Side-chain recognition between a minibinder and a WbqC family protein

The target was a WbqC family protein from Pseudomonadota.

Target sequence: MKVAIMQPYFMPYAGYFRLFAAADLFVALDCVQFPRRGWVHRNRFTDANGEAQWLTISLKKGDRDTTRICDLRFQDNAKMMLLEETRRFSALKCIGETHSDLADLLFDLGNDPTDYLISTLTKMAGILGLHRPVIRSSALNIDPQFKAQQRIIEIATRVGATGYINAPGGKDLYDEAAFKKAGLTLDFLPDYRGGFASILERVIDNGPNLIAAEIHKNLLA

Starting minibinder sequence: MRKRLKYDLNSPEDMGVLSTLFSDSIDELFDFIDEIDGGTSSSELVLEEGSPEMEELYRRFIL

This is the structural model for those sequences.
Amino acid sequence: MKVAIMQPYFMPYAGYFRLFAAADLFVALDCVQFPRRGWVHRNRFTDANGEAQWLTISLKKGDRDTTRICDLRFQDNAKMMLLEETRRFSALKCIGETHSDLADLLFDLGNDPTDYLISTLTKMAGILGLHRPVIRSSALNIDPQFKAQQRIIEIATRVGATGYINAPGGKDLYDEAAFKKAGLTLDFLPDYRGGFASILERVIDNGPNLIAAEIHKNLLA
Amino acid sequence: MRKRLKYDLNSPEDMGVLSTLFSDSIDELFDFIDEIDGGTSSSELVLEEGSPEMEELYRRFIL
Repeated sequence: MKVAIMQPYFMPYAGYFRLFAAADLFVALDCVQFPRRGWVHRNRFTDANGEAQWLTISLKKGDRDTTRICDLRFQDNAKMMLLEETRRFSALKCIGETHSDLADLLFDLGNDPTDYLISTLTKMAGILGLHRPVIRSSALNIDPQFKAQQRIIEIATRVGATGYINAPGGKDLYDEAAFKKAGLTLDFLPDYRGGFASILERVIDNGPNLIAAEIHKNLLA
Repeated sequence: MRKRLKYDLNSPEDMGVLSTLFSDSIDELFDFIDEIDGGTSSSELVLEEGSPEMEELYRRFIL
């Protein structure tokens, strides 16, 4: 049983979904510091002038050092803000009329940002023909003393994995001997040659079948 | 020959690699990167095998 462990991203690039294709289980890594300069709560979309601009989900302010992804809370007006902000972007401004199923997915914020991210990832993966269970790392109650790769090893062990897979940039940062000692294989996806445009924009512009084929192609070395 | 590792902080894939490993200290990692670039907002992390920067990064953030 191979596991992928990754922060939940807001409508990530197509290559992110290679983790759903290559793993048997996806663990949304939400028991970790919220990366303010990251891609958890935001992504870039193409505006009316053809330029990439940030679309950011409105979150309540928290303490930098202690706010984990699982601790995030929506601003009271987050849905209204998201509805208004999507009008700036060519693919999104008419999404309710042109792609009502995707609009429903995008705007169904609910109460909890991590649940929203997992729901949108799961539903988007399903549109791409990728059906994998997704769980939250916070639900595992991992002892906070486990840090860095030891946290990854502990999560993988706790879910009964025999292997861990990550993006290729991790090759030179992980200690393979530590994984082997824990009874885990350490695998990496091949180099990604695709773009980083949001999956939502890509599916709207090109259709899900083209993007699903692209994901499969980028699983091959 | 010493290996040079380069991570693009504008790449969501590289960001995911760094964020997963430096998961309790990702904002502190950004402060460190900004510090070595003279206080400017950096778009990359470059690590040379055996460099003082790489050893400090490993000791401080990876354990």

All structures and all effects on binding were computed predictions, not measurements.

Trial 1. After Glu13His and Glu28Arg, the binder was predicted to hold the target more loosely than the starting design, which remained the incumbent. In the binder's first helix, His13 kept the hydrogen bond to target Tyr13 but lost the salt bridge to target Arg18. In the second helix, Arg28 paired with target Asp65, but gave up a hydrogen bond to target Gln33 and lay near the like charge of target Arg64. Either mutation could have been responsible.

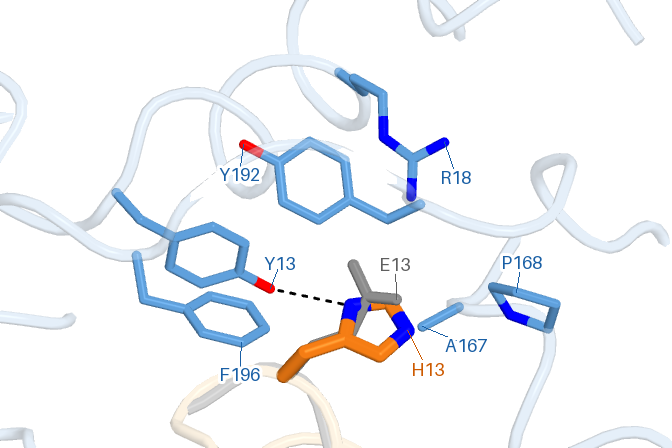
Glu13His, with the old side chain in gray, the new one in orange, and target residues including Tyr13, Arg18 and Phe196 in blue. Only one of the repeated predictions is pictured each time, with dashes for its possible hydrogen bonds; only those that persist from model to model count as bonds in the text.

Trial 2. Following Glu13His and Leu21Asp, predicted binding was far weaker. The binder could not be placed with confidence, so only the old contacts offered guidance. Binder Leu21, in the first helix, had rested against target Ala148, Gln149, Leu173 and Tyr174. A carboxylate probably suited this largely nonpolar patch poorly, compounding the removal of binder Glu13.

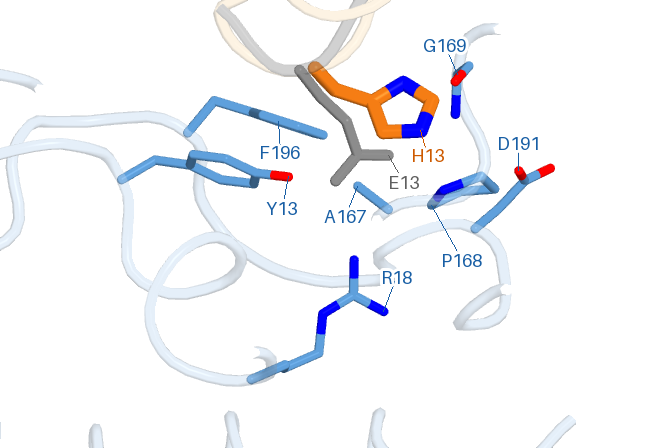
Glu13His amid target Tyr13, Arg18, Ala167, Pro168 and Phe196.

Trial 3. Weaker binding was computed for Pro12Val with Leu21Ala. Binder Val12 still met target Tyr13, Trp39 and Phe196, but lacked the backbone hydrogen bond that proline had made to target Tyr9. Binder Ala21 reached only target Leu173, which suggested that a methyl group was too small to cover the patch.

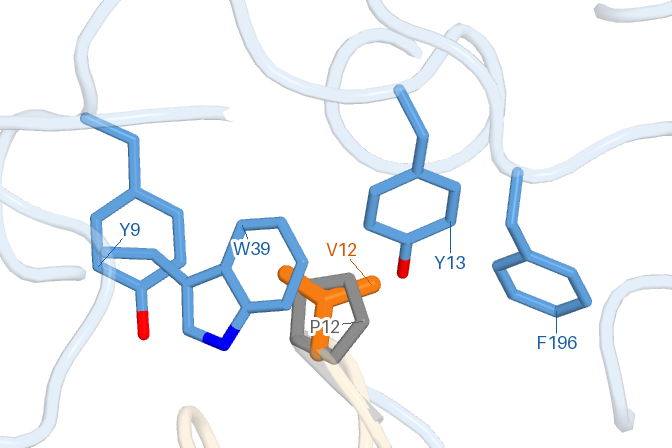
Pro12Val among target Tyr9, Tyr13, Trp39 and Phe196.

Trial 4. After Leu5Arg and Pro12Phe, the modelled binder held on far more loosely than the incumbent, and no reliable complex emerged. Leu5, in the binder's first strand, had lain against target Asp172, a plausible partner for arginine. Suspicion therefore fell more on phenylalanine, which may have crowded the aromatic site occupied by the compact proline.

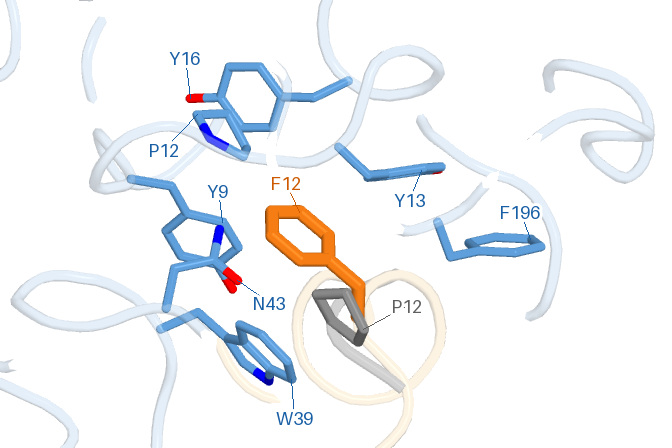
Pro12Phe beside target Tyr9, Tyr13, Tyr16, Trp39 and Phe196.

Trial 5. Following Tyr7Lys and Glu13Lys, the binder was expected to bind far more weakly, and its position was uncertain. Binder Tyr7 had hydrogen-bonded to the backbone of target Gly169 and leaned on target Leu173. The mutations removed that ring and reversed the charge facing target Arg18, probably turning attraction into repulsion.

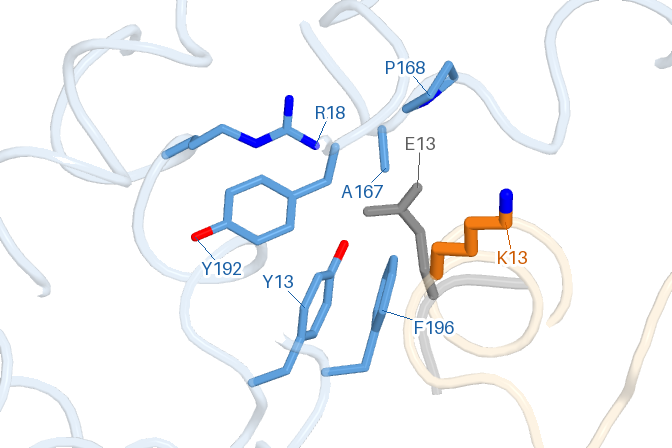
Glu13Lys near target Tyr13, Arg18, Tyr192 and Phe196.

Trial 6. For Asn10Leu with Glu28Leu, the computed result was far weaker binding. Binder position 10, in a loop, only grazed the target with either side chain. Binder Leu28 lost the hydrogen bond to target Gln33 and found no lasting replacement. Elsewhere, binder Lys3 lost its salt bridge and Leu5 its packing with target Asp172, and binder Tyr7 lost its bond to target Gly169, so the cost may have been spread across the interface.

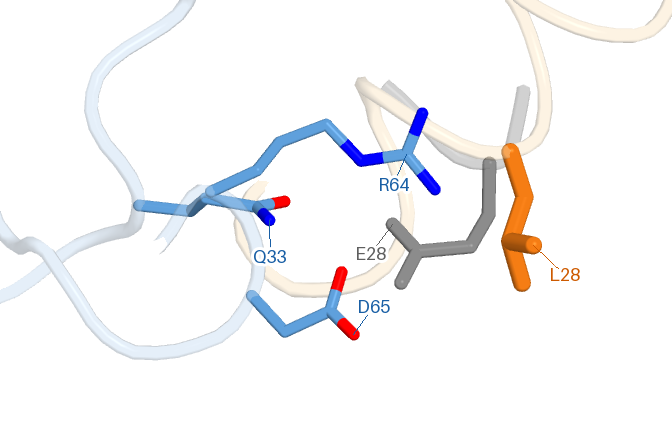
Glu28Leu with target Gln33, Arg64 and Asp65.

Trial 7. After Asn10Phe and Pro12Tyr, the predicted hold was far looser than the incumbent's, with no trustworthy arrangement of the partners. As in trial 4, an aromatic ring had replaced the proline at the head of the binder's first helix. Crowding was again plausible, although the added bulk at binder position 10, near target Trp39, could have contributed.

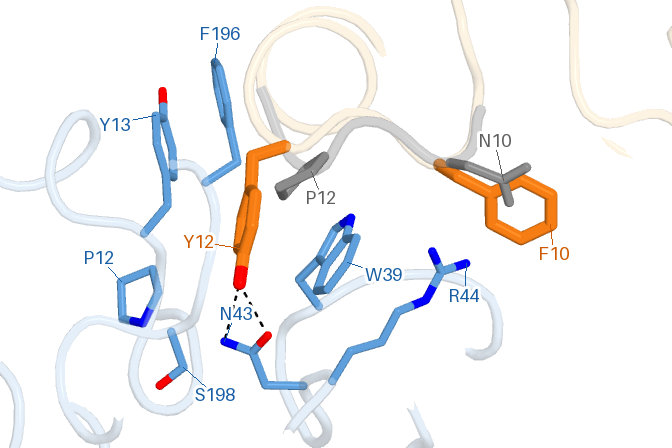
Pro12Tyr and Asn10Phe near target Tyr13, Trp39, Arg44 and Phe196.

Trial 8. Following Pro12Leu and Ser23Asp, modelled binding was far weaker, and the new contacts could not be assigned. Ser23, in the loop between the binder's helices, had touched target Val32 and hydrogen-bonded to target Arg151 and the backbone of target Gln33. Aspartate may have disturbed this fit, or leucine may likewise have been too large for the proline's site.

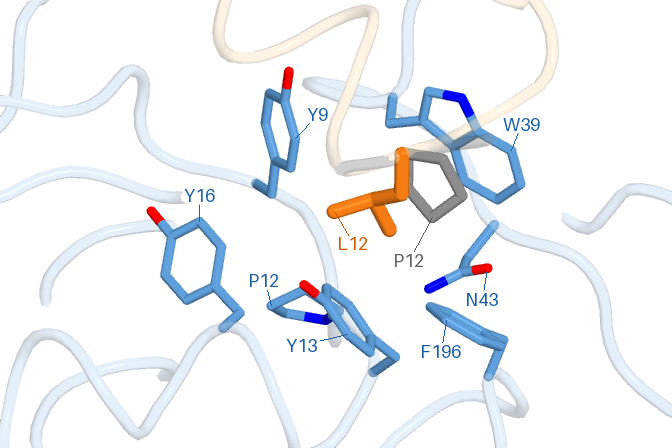
Pro12Leu among target Tyr9, Tyr13, Trp39, Asn43 and Phe196.

Trial 9. Essentially unaltered binding was computed for Leu5Val with Asp31Pro, and the incumbent stayed. Binder Val5 preserved the contact with target Asp172. Binder Pro31 gave up the salt bridge to target Arg64, and the bridge from binder Asp34 to target Arg37 also disappeared. These ion pairs apparently added little, as is common where water competes for charged groups.

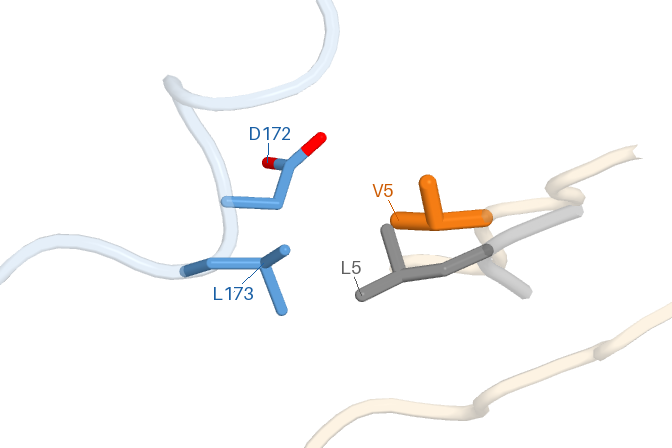
Leu5Val next to target Asp172 and Leu173.

Trial 10. After Pro12Arg and Glu13Asp, the binder was predicted to hold on far more loosely than the incumbent, and its placement was unresolved. Arginine brought length and charge to the proline's aromatic surroundings. Aspartate conserved the charge at binder position 13 but, being a methylene shorter, may have fallen short of target Tyr13 and Arg18.

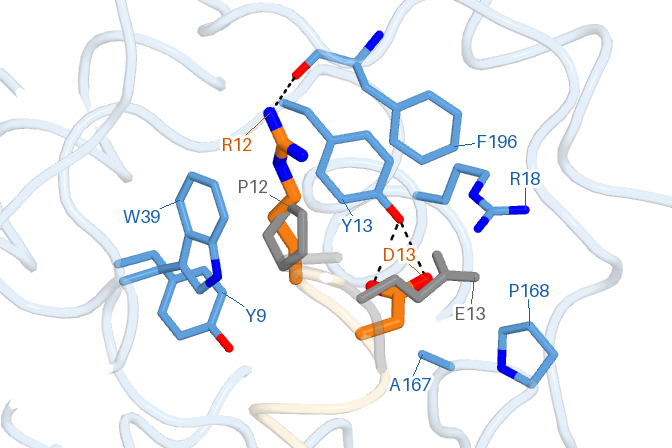
Pro12Arg and Glu13Asp with target Tyr9, Tyr13, Arg18, Trp39 and Phe196.

Trial 11. Following Leu18Trp and Asp27Gln, the binder was expected to bind about as strongly as before, and neither mutation was kept. Binder Trp18 settled against target Leu173, which leucine had only brushed. In the second helix, binder Gln27 added contact with target Arg36 and a hydrogen bond to the backbone of target Phe34. These gains may have been offset, since binder Tyr7 parted from target Gly169 and binder Lys3 lost its salt bridge to target Asp172.

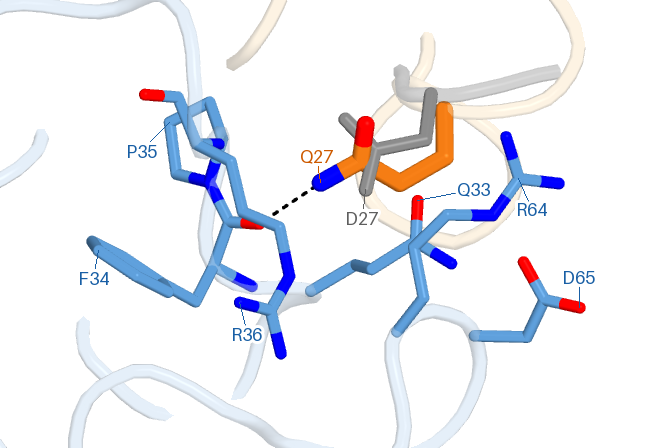
Asp27Gln beside target Gln33, Phe34, Arg36 and Arg64.

Trial 12. For Asp24Ala with Phe30Tyr, computed binding was about the same, leaving the incumbent in place. Binder Tyr30 lay against target Arg37 as phenylalanine had. In the binder's connecting loop, Ala24 forfeited salt bridges to target Lys147 and Arg151, while neighbouring Ser23 lost its backbone bond to target Gln33. The charge at binder position 24 thus appeared dispensable despite its basic surroundings.

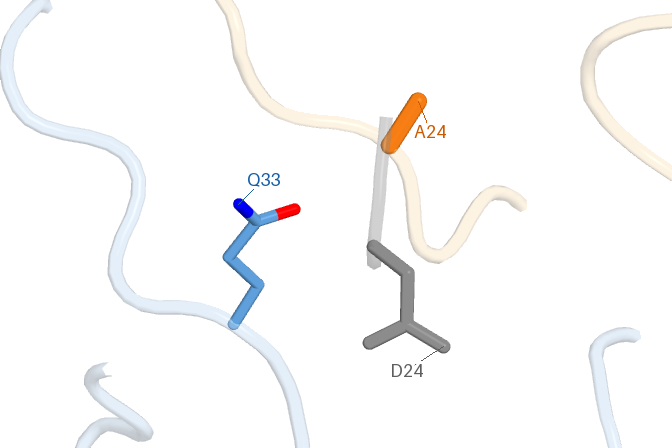
Asp24Ala near target Gln33, with the old binder superimposed on the new pose.

Trial 13. After Asp24Leu and Asp27Asn, the binder was predicted to hold the target far more tightly, and this variant became the incumbent. Binder Leu24 replaced the salt bridges with packing against target Val32, Lys147 and Arg151, plausibly using the hydrocarbon stems of the basic side chains. Binder Asn27 added hydrogen bonds to target Gln33 and to the backbones of target Phe34, Arg36 and Arg64. An amide can donate as well as accept hydrogen bonds, which probably suited these target loops better than a carboxylate. Binder Asp31 also gained a salt bridge to target Arg36. Neither mutation was tested alone, so the credit belonged to the pair.

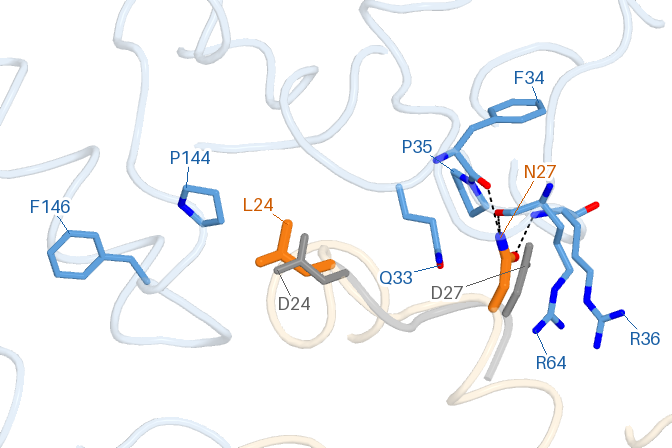
Asp27Asn and Asp24Leu with target Gln33, Phe34, Arg36, Arg64 and Phe146.

Trial 14. Following Ile26Ser and Ser41Asp, modelled binding was about as strong as that of the new incumbent, which was retained. Binder Ser26 kept its backbone bond to target Gln33 and exchanged packing against target Gln33 and Pro35 for a side-chain hydrogen bond to that glutamine, perhaps an even trade. Binder position 41 remained at the fringe, scarcely meeting target Arg37.

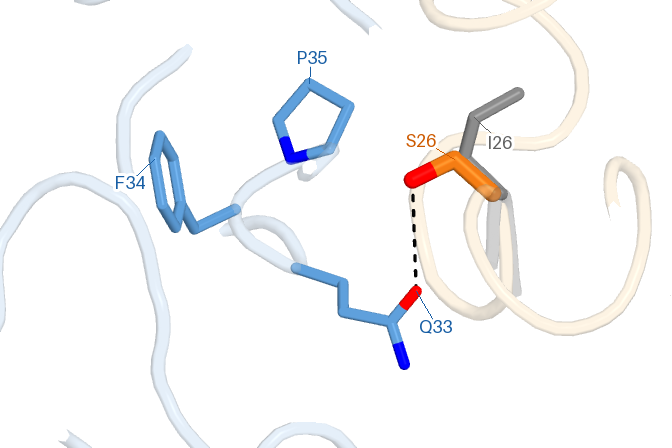
Ile26Ser alongside target Gln33, Phe34 and Pro35.

Trial 15. Tighter binding was computed for Leu21Phe with Leu63Asp, and both mutations were carried forward. Binder Phe21 met the same target residues as leucine, Ala148, Gln149, Leu173 and Tyr174, and may have covered them more fully, consistent with the poorer alanine and aspartate variants. The binder's terminal residue, previously without a stable contact, now hydrogen-bonded through its backbone to target Lys147. Binder Leu5 and Phe22 also gained packing against target Leu173. The shares of the two mutations could not be separated.

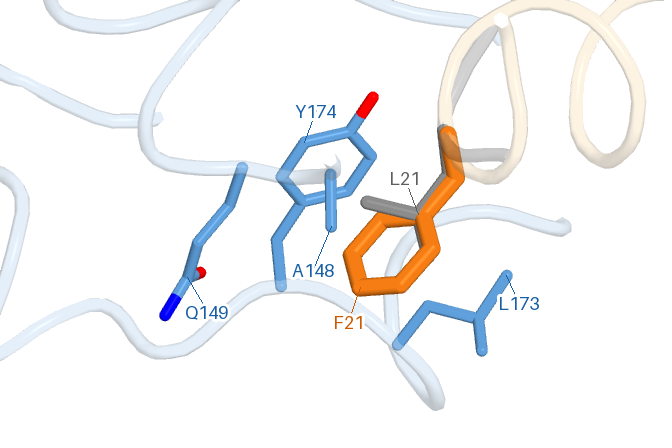
Leu21Phe against target Ala148, Gln149, Leu173 and Tyr174.

Trial 16. After Phe22Arg and Glu28Leu, the predicted hold was far looser than the incumbent's, and both were discarded. Binder Arg22 lost the ring's contact with target Leu173, binder Leu5 withdrew from the same residue, and binder Phe21 lost contact with target Gln149, suggesting a loosened nonpolar cluster. Binder Leu28 again lacked the hydrogen bond to target Gln33. Every replacement of binder Glu28 had accompanied weaker predicted binding, though always with a second mutation.

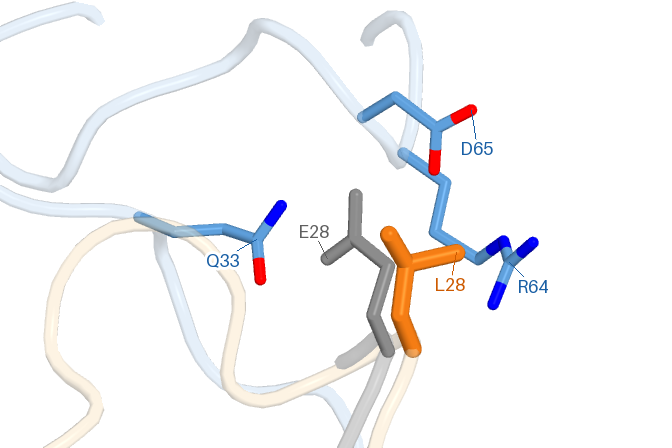
Glu28Leu in the vicinity of target Gln33, Arg64 and Asp65.

The best design overall was that of trial 15, which carried Leu21Phe, Asp24Leu, Asp27Asn and Leu63Asp. Its interface was modelled with confidence, and its predicted binding was far stronger than that of the starting design.

Final sequence: MRKRLKYDLNSPEDMGVLSTFFSLSINELFDFIDEIDGGTSSSELVLEEGSPEMEELYRRFID

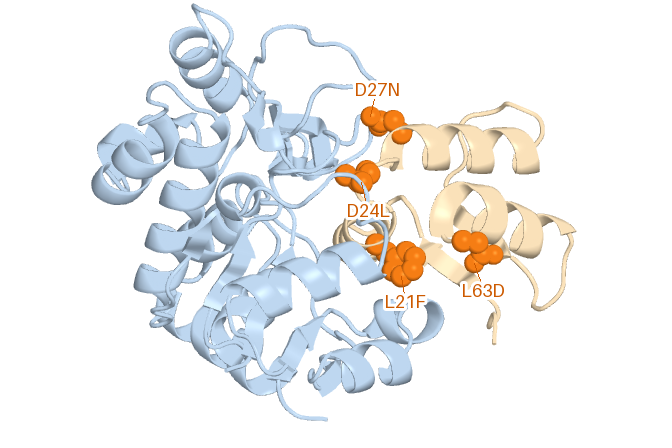
The whole final complex, with the target in pale blue, the binder in pale orange, and side chains that differ from the start as orange spheres.

The predictions favored an interface carried by the binder's first helix, the following loop and the start of the second helix, although paired mutations left each positional preference an inference. In the first helix, they favored compact Pro12 among the target's aromatic rings, Glu13 reaching target Tyr13 and Arg18, and large nonpolar side chains at 21 and 22 around target Leu173, supported by binder Tyr7. Further along the binder, they favored leucine at 24 against target Val32, Lys147 and Arg151, together with asparagine at 27 bonded to the target's loop backbones, and glutamate at 28 bonded to target Gln33. Binder Asp63 may have added a terminal anchor, whereas the changes tried at binder positions 18, 26, 30, 31 and 41 were tolerated. The predictions argued against bulky residues at binder position 12, shortening or removing the acid at 13, small or charged residues at 21, positive charge in place of the rings at 7 and 22, and leucine or arginine at 28.